A nanobody against a DUF218 domain-containing protein

The nanobody covered a largely hydrophobic patch of helix and adjoining loops, edged with charged side chains and exposed backbone, on a DUF218 domain-containing protein from the Patescibacteria group. All structures and outcomes described here were computed predictions, and none was tested by experiment.

Target sequence: MGNTAAIILGHAIVGNDFSKRQRKRLDRALRLWQENKVEFLITTSGYGRLFNRSTHALGDRMKEYLISRGVPQDKVLNEKRSRNTKENAFFSLPLVMDQNVTEVFLVTSYPHSLRAEKIFRAIYPKNIMIHTVVSDVWTGLWTPWDLFWELMGWLKLGITSLRNRF

Starting nanobody: QVQLQESGGGLVQPGGSLRLSCTASESLSDNMFIGWYRQISGKERELVARILRKFPLTDYSDSVKGRFTITRDNTKNTVYLQMNSLKRGDTAVYYCNAFGWRGSSRVNIWGQGTQVTVSS

Folding the sequences together gives this model.
């Protein structure tokens, strides 16, 4: 009988705005909130550090956006320390536990959703249900950059599994 | 009733090193954080370092990054805190903590604490 949260995986800020992908993730999570599917929204710092020189700013900007769209401030939890997806899972887990959350919706984009789900399942306790939610708006074909980052993420995951049991 | 036992505290000069150990009386779940908090006299307990039992993912407070290293030995149910380049401001009681889920139950377990004093 626990609470439900959406965890919004970070992507990027471009100039003074969210990347298109980041905004789609935020709007999808906002819809979960508006439909009463989640009780908390958890914002995370992004990966793709080549584009996000200050990861603290991404999480803060996401929280401001959600509050400006009507989410109460105390329902938006901001995780600021992550630099990659593994850290998103690691640093969000105390927030999830503190709020007695037993069900999470991972809000991300395809194809990252496949790797993100595997990472969160490995780190999160089994009694917390994880649903992966892909942004509603289809973004077209993957760019070579998207493929590069997913490949590097899967390679890192494989190497980590061999050395450190994930 | 899991118990956490700390050891390794003591008196050390500034710039010195200490290694704290924390041993759990039984195996902890893979999804639990285990680590160290400290209480500086007159202040609230604050996080020093913690690690997830299953993964070498670590969380350090900014005040100790680069100086302290947390490691674990799951076969001995033990975590270690290597404290290097100690400063007078590191003087505190250091508590081992285990926090997370054990089966379907949330747990938050504290050790008795060990005094670390940095003094010339």
């Amino acid at each position: 009988m626990g609470n439900t949260a959406a965890i919004i995986l970070g992507h990027a800020i471009v100039g003074n705005d969210f990347s298109k992908r980041q905004r789609k993730r935020l709007d999808r999570a906002l819809r979960l909130w508006q439909e009463n599917k989640v009780e908390f929204l958890i914002t995370t710092s992004g990966y793709g550090r080549l584009f996000n020189r200050s990861t603290h700013a991404l999480g803060d900007r996401m929280k401001e956006y959600l509050i400006s769209r009507g989410v109460p401030q105390d329902k938006v939890l901001n995780e600021k320390r992550s630099r990659n997806t593994k850290e998103n899972a690691f640093f969000s887990l105390p927030l999830v536990m503190d709020q007695n959350v037993t069900e999470v919706f991972l809000v991300t984009s395809y194809p990252h959703s496949l790797r993100a789900e595997k990472i969160f399942r490995a780190i999160y306790p089994k009694n917390i249900m994880i649903h992966t939610v892909v942004s509603d708006v289809w973004t077209g074909l993957w760019t070579p950059w998207d493929l590069f980052w997913e490949l590097m993420g899967w390679l890192k995951l494989g190497i980590t599994s061999l050395r450190n049991r994930f | 009733q899991v118990q956490l036992q700390e050891s390794g505290g003591g008196l050390v000069q500034p710039g010195g090193s200490l290694r704290l150990s924390c041993t759990a009386s039984e195996s902890l779940s893979d999804n639990m954080f285990i680590g160290w908090y400290r209480q500086i006299s007159g202040k609230e307990r604050e996080l020093v370092a913690r690690i997830l039992r299953k993964f070498p993912l670590t969380d350090y407070s900014d005040s100790v990054k680069g100086r302290f290293t947390i490691t674990r030995d799951n076969t001995k149910n033990t975590v270690y805190l290597q404290m290097n380049s100690l400063k007078r401001g590191d003087t505190a009681v250091y508590y081992c903590n285990a926090f997370g889920w054990r089966g379907s139950s949330r747990v938050n377990i504290w050790g008795q604490g060990t005094q670390v004093t940095v003094s010339s």

Residues are numbered sequentially along each chain, not by an antibody scheme. In the starting model, the binder's CDR1 and CDR2 lay across a helical face formed by target F90, F91, L93 and P94, and reached the neighbouring stretch from A122 to P125. CDR3 gathered around target M97, while binder D59 formed a salt bridge with target R81. Each variant added one mutation to the running best, which was initially the starting nanobody.

R106Y, in CDR3, was predicted to bind worse than the starting design. The arginine had hydrogen-bonded to the backbone of target M97, and with tyrosine the binder could not be placed reliably. A rigid ring may be less able than a flexible polar chain to bring a donor to that backbone.

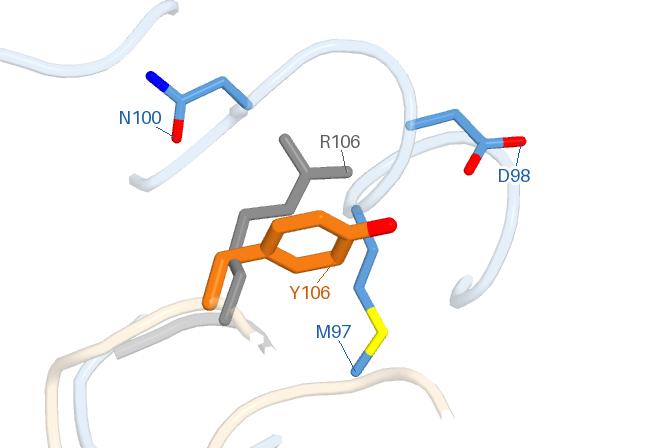
R106Y beside target M97, D98 and N100, with the old side chain in gray, the new one in orange and target residues in blue. Each close-up shows one of several predicted models, with close polar atoms joined by dashes; the discussion ignores those that don't recur across predictions.

P56H, in CDR2, decreased predicted affinity. Proline had rested against N164, near the target's C terminus. The variant's binding geometry was uncertain, but because proline restricts the backbone, its removal may have loosened the loop.

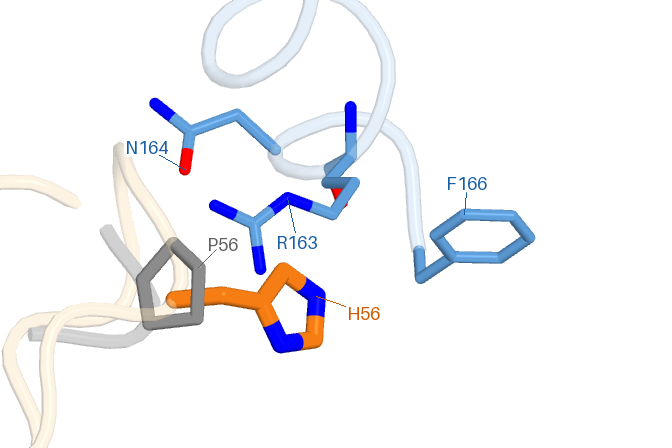
P56H near target R163, N164 and F166.

With N31W in CDR1, the nanobody was predicted to bind worse. Asparagine had made a hydrogen bond to the backbone of target I123 and leaned on P125. No dependable complex emerged for tryptophan, whose bulky indole probably could not reproduce that close polar fit.

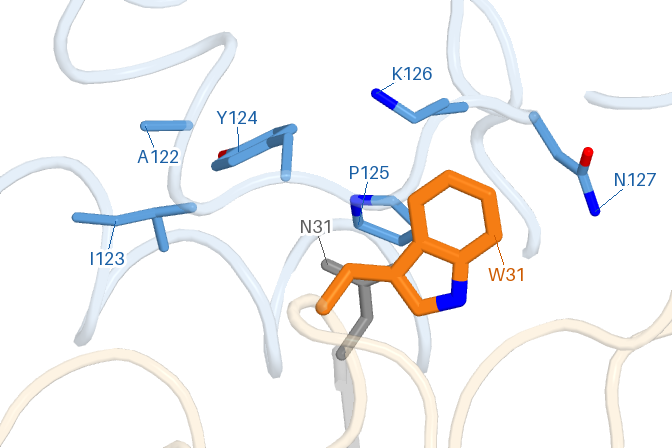
N31W with the target stretch from A122 to N127.

Predicted affinity decreased with R50Q, in CDR2. Arginine had lain against target P94, which the shorter glutamine may have struggled to reach. The mutation also removed a charge, and the modelled complex was too uncertain to separate these effects.

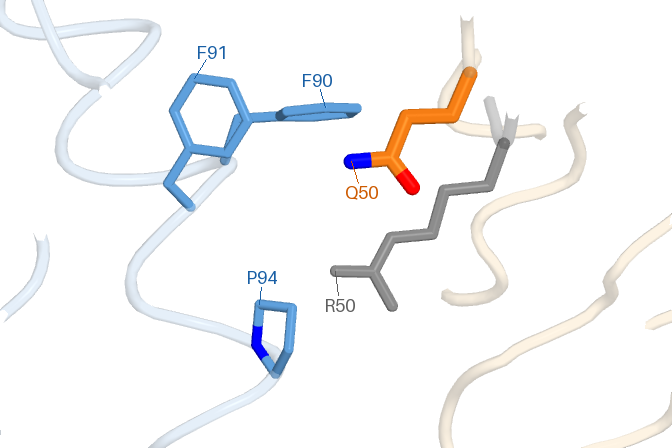
R50Q beside target F90, F91 and P94.

The CDR3 variant G100R was predicted to bind worse. Glycine had only grazed target M97, and the arginine variant had no well-defined placement. The old contact explains little, although the loop may have needed glycine's small size or backbone freedom.

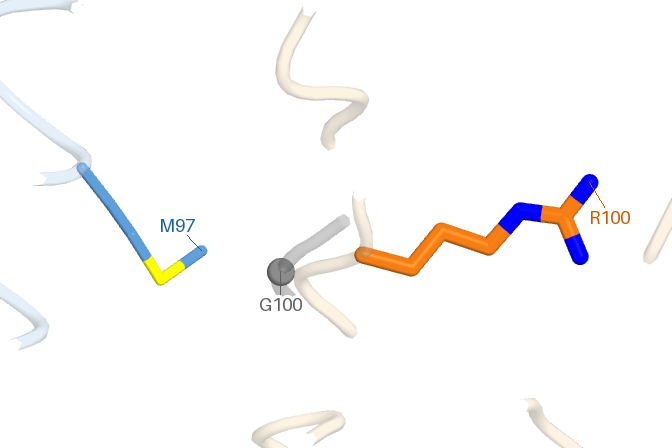
G100R next to target M97.

L52V, in CDR2, lowered predicted affinity. Leucine had sat against the ring of target F90. Valine is also hydrophobic but is a carbon shorter, so it plausibly covered the ring less well, though there was no trustworthy arrangement in which to check this.

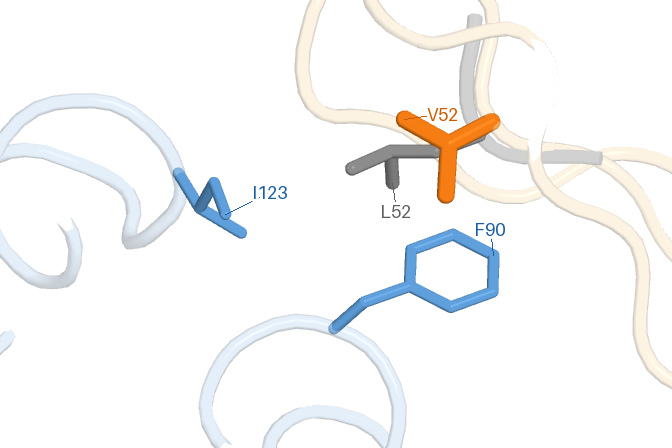
L52V with target F90 and I123.

L57S, also in CDR2, was predicted to bind worse. Leucine had contacted target K86 and F90, and with serine the binder's position became uncertain. A small hydroxyl-bearing side chain was probably a poor partner for an aromatic ring and the hydrocarbon stem of a lysine.

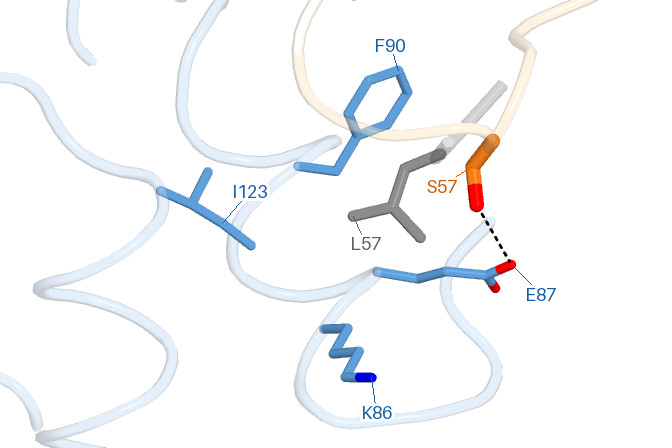
L57S among target K86, E87, F90 and I123.

F33L, in CDR1, was predicted to bind far better, and it replaced the starting design as the running best. Phenylalanine had touched target F90, L93 and P94, whereas leucine met F90, P94 and M97. Other binder residues gained contacts too: N31 added a hydrogen bond to the backbone of target A122 and touched Y124, and binder L52 reached target I123. The smaller, more adaptable leucine probably kept the helix covered while letting its neighbours settle closer. A mutation can thus matter well beyond its own side chain.

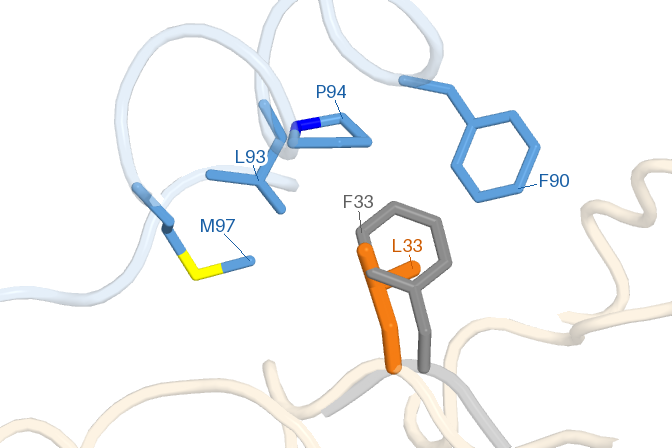
F33L against target F90, L93, P94 and M97.

On the design carrying L33, the CDR2 mutation F55T greatly decreased predicted affinity. The phenyl ring had spanned target A122, I123 and N164, and without it no reliable binding mode was found. Threonine was likely too small and polar to cover the same surface.

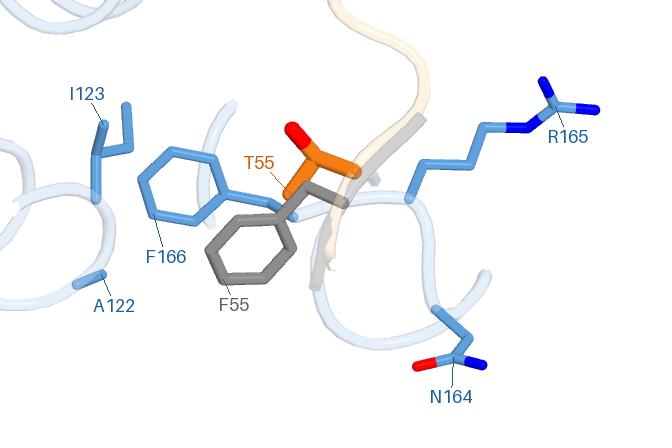
F55T near target A122, I123, N164 and F166.

L52I, in CDR2, was predicted to bind far worse than the running best. Isoleucine kept the contact with target F90 but lost I123. Binder L57 also lost target I123, and binder N31 gave up its bond to A122 and its contact with Y124. Isoleucine and valine both branch right next to the backbone, so their shared outcome suggests that this position needed the shape of leucine as well as its hydrophobicity.

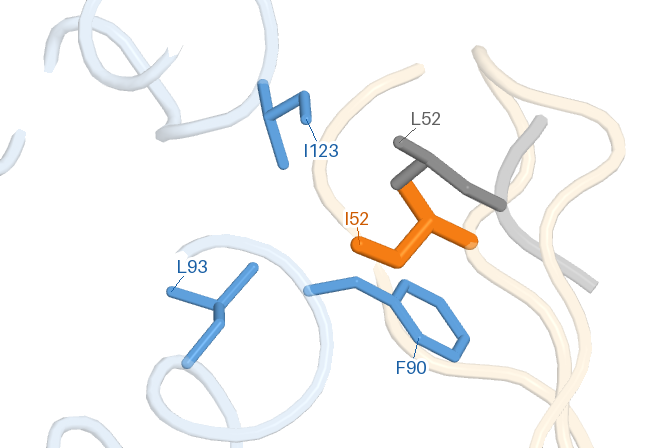
L52I with target F90, L93 and I123.

Predicted affinity increased with F99Y in CDR3, and the mutation was carried forward alongside F33L. Phenylalanine had lain against target M97 and D98. Tyrosine preserved both contacts and added hydrogen bonds to the side chain and backbone of D98. The gain probably came from placing a hydroxyl where the ring already approached polar partners.

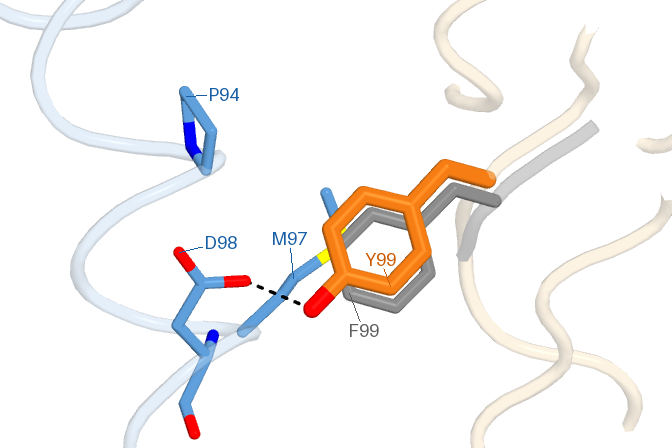
F99Y beside target P94, M97 and D98.

W101Y, also in CDR3, was predicted to bind better and joined F33L and F99Y in the running best. Tryptophan had contacted target M97, T102 and N127. Tyrosine kept M97 and N127 and exchanged T102 for P125 and I128. Meanwhile, binder R106 gained a contact with target N100, and binder Y99 lost its packing against target D98, though not its hydrogen bonds. The smaller ring may have fitted more snugly between the helix and the target loop.

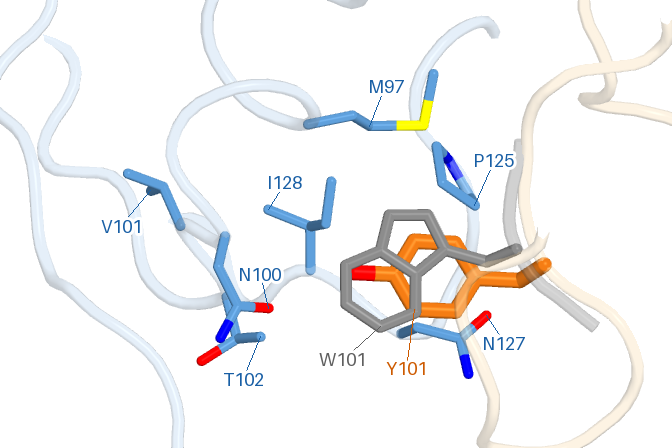
W101Y among target M97, T102, P125, N127 and I128.

The CDR2 mutation L57Y sharply decreased predicted affinity. Leucine had bridged target K86, F90 and I123, but tyrosine retained only F90, and binder L52 lost target I123 as well. Taken with the serine variant, this suggests a space suited to a medium-sized hydrophobic side chain.

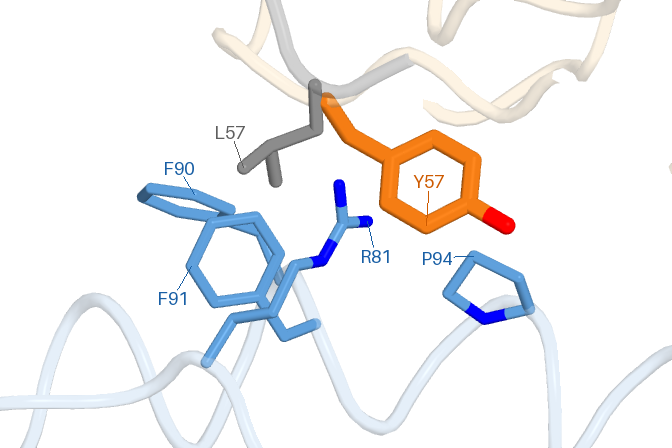
L57Y, with the old binder laid onto the new pose, near target R81, F90, F91 and P94.

R106Q, in CDR3, left predicted affinity essentially unchanged, and the running best kept its arginine. Glutamine still touched target M97 and hydrogen-bonded to its backbone, although the contact with N100 disappeared. Given the earlier tyrosine result, a flexible hydrogen-bond donor seemed to matter more here than a positive charge.

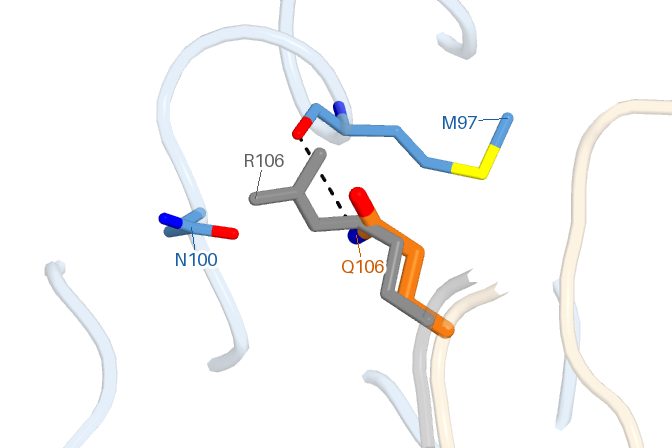
R106Q beside target M97 and N100.

The CDR1 variant N31Y was predicted to bind worse. Asparagine had bonded to the backbone of target A122 and I123 and rested on Y124 and P125, whereas tyrosine found no consistent partner. Binder L57 lost target I123, and binder G103 lost its backbone hydrogen bond to target N127. New contacts, from binder M32 to target P125 and from binder R106 to the backbone of target D98, apparently did not compensate.

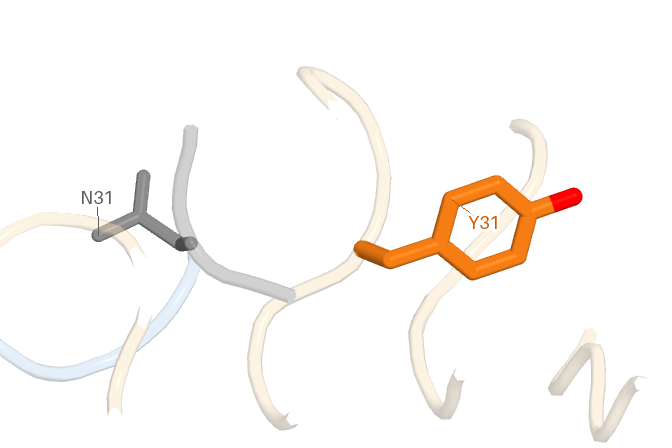
N31Y, with the old binder laid onto the new pose and no target residue close enough to be drawn.

N31G, at the same position, decreased predicted affinity. Glycine only brushed target L93, I123 and P125, and the asparagine's hydrogen bonds were gone. Binder Y101 gained a bond to the backbone of target V101, but binder G103 lost its bond to target N127 and binder R106 its packing against target M97. Since glycine and both aromatic replacements fared worse, crowding alone is an unlikely explanation, and the amide's hydrogen bonds probably mattered in themselves.

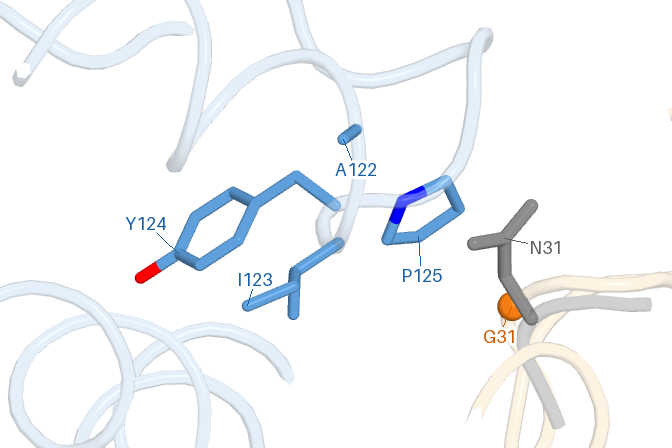
N31G with target A122, I123, Y124 and P125.

The best design overall carried F33L, F99Y and W101Y. It was predicted to bind far better than the starting nanobody, and its interface was modelled with confidence.

Final nanobody: QVQLQESGGGLVQPGGSLRLSCTASESLSDNMLIGWYRQISGKERELVARILRKFPLTDYSDSVKGRFTITRDNTKNTVYLQMNSLKRGDTAVYYCNAYGYRGSSRVNIWGQGTQVTVSS

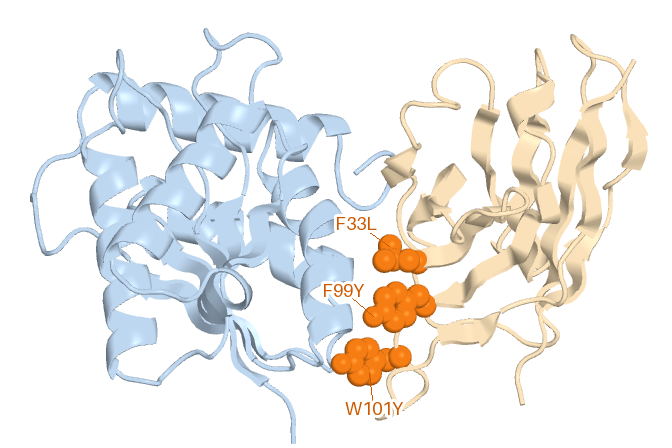
The whole final complex, with the target in pale blue, the binder in pale orange and the side chains changed by F33L, F99Y and W101Y as orange spheres.

For this target, the predictions favored a closely fitted hydrophobic centre: leucines at binder positions 33, 52 and 57 over target F90, P94 and I123, with phenylalanine at 55 covering A122 and I123. Around target M97 they favored tyrosines, one at binder position 99 to bond with target D98 and one at 101 to fit against the P125 to I128 loop. Exposed target backbone was best met by polar side chains, namely asparagine at 31 and either arginine or glutamine at 106. Binder D59 kept its salt bridge to target R81 but was never varied, while binder R50, P56 and G100 were each preferred to the one alternative tried. The predictions disfavored aromatic rings at binder positions 31, 33, 57 and 106, branching next to the backbone at 52, small polar residues at 55 and 57, and removal of the side chain at 31.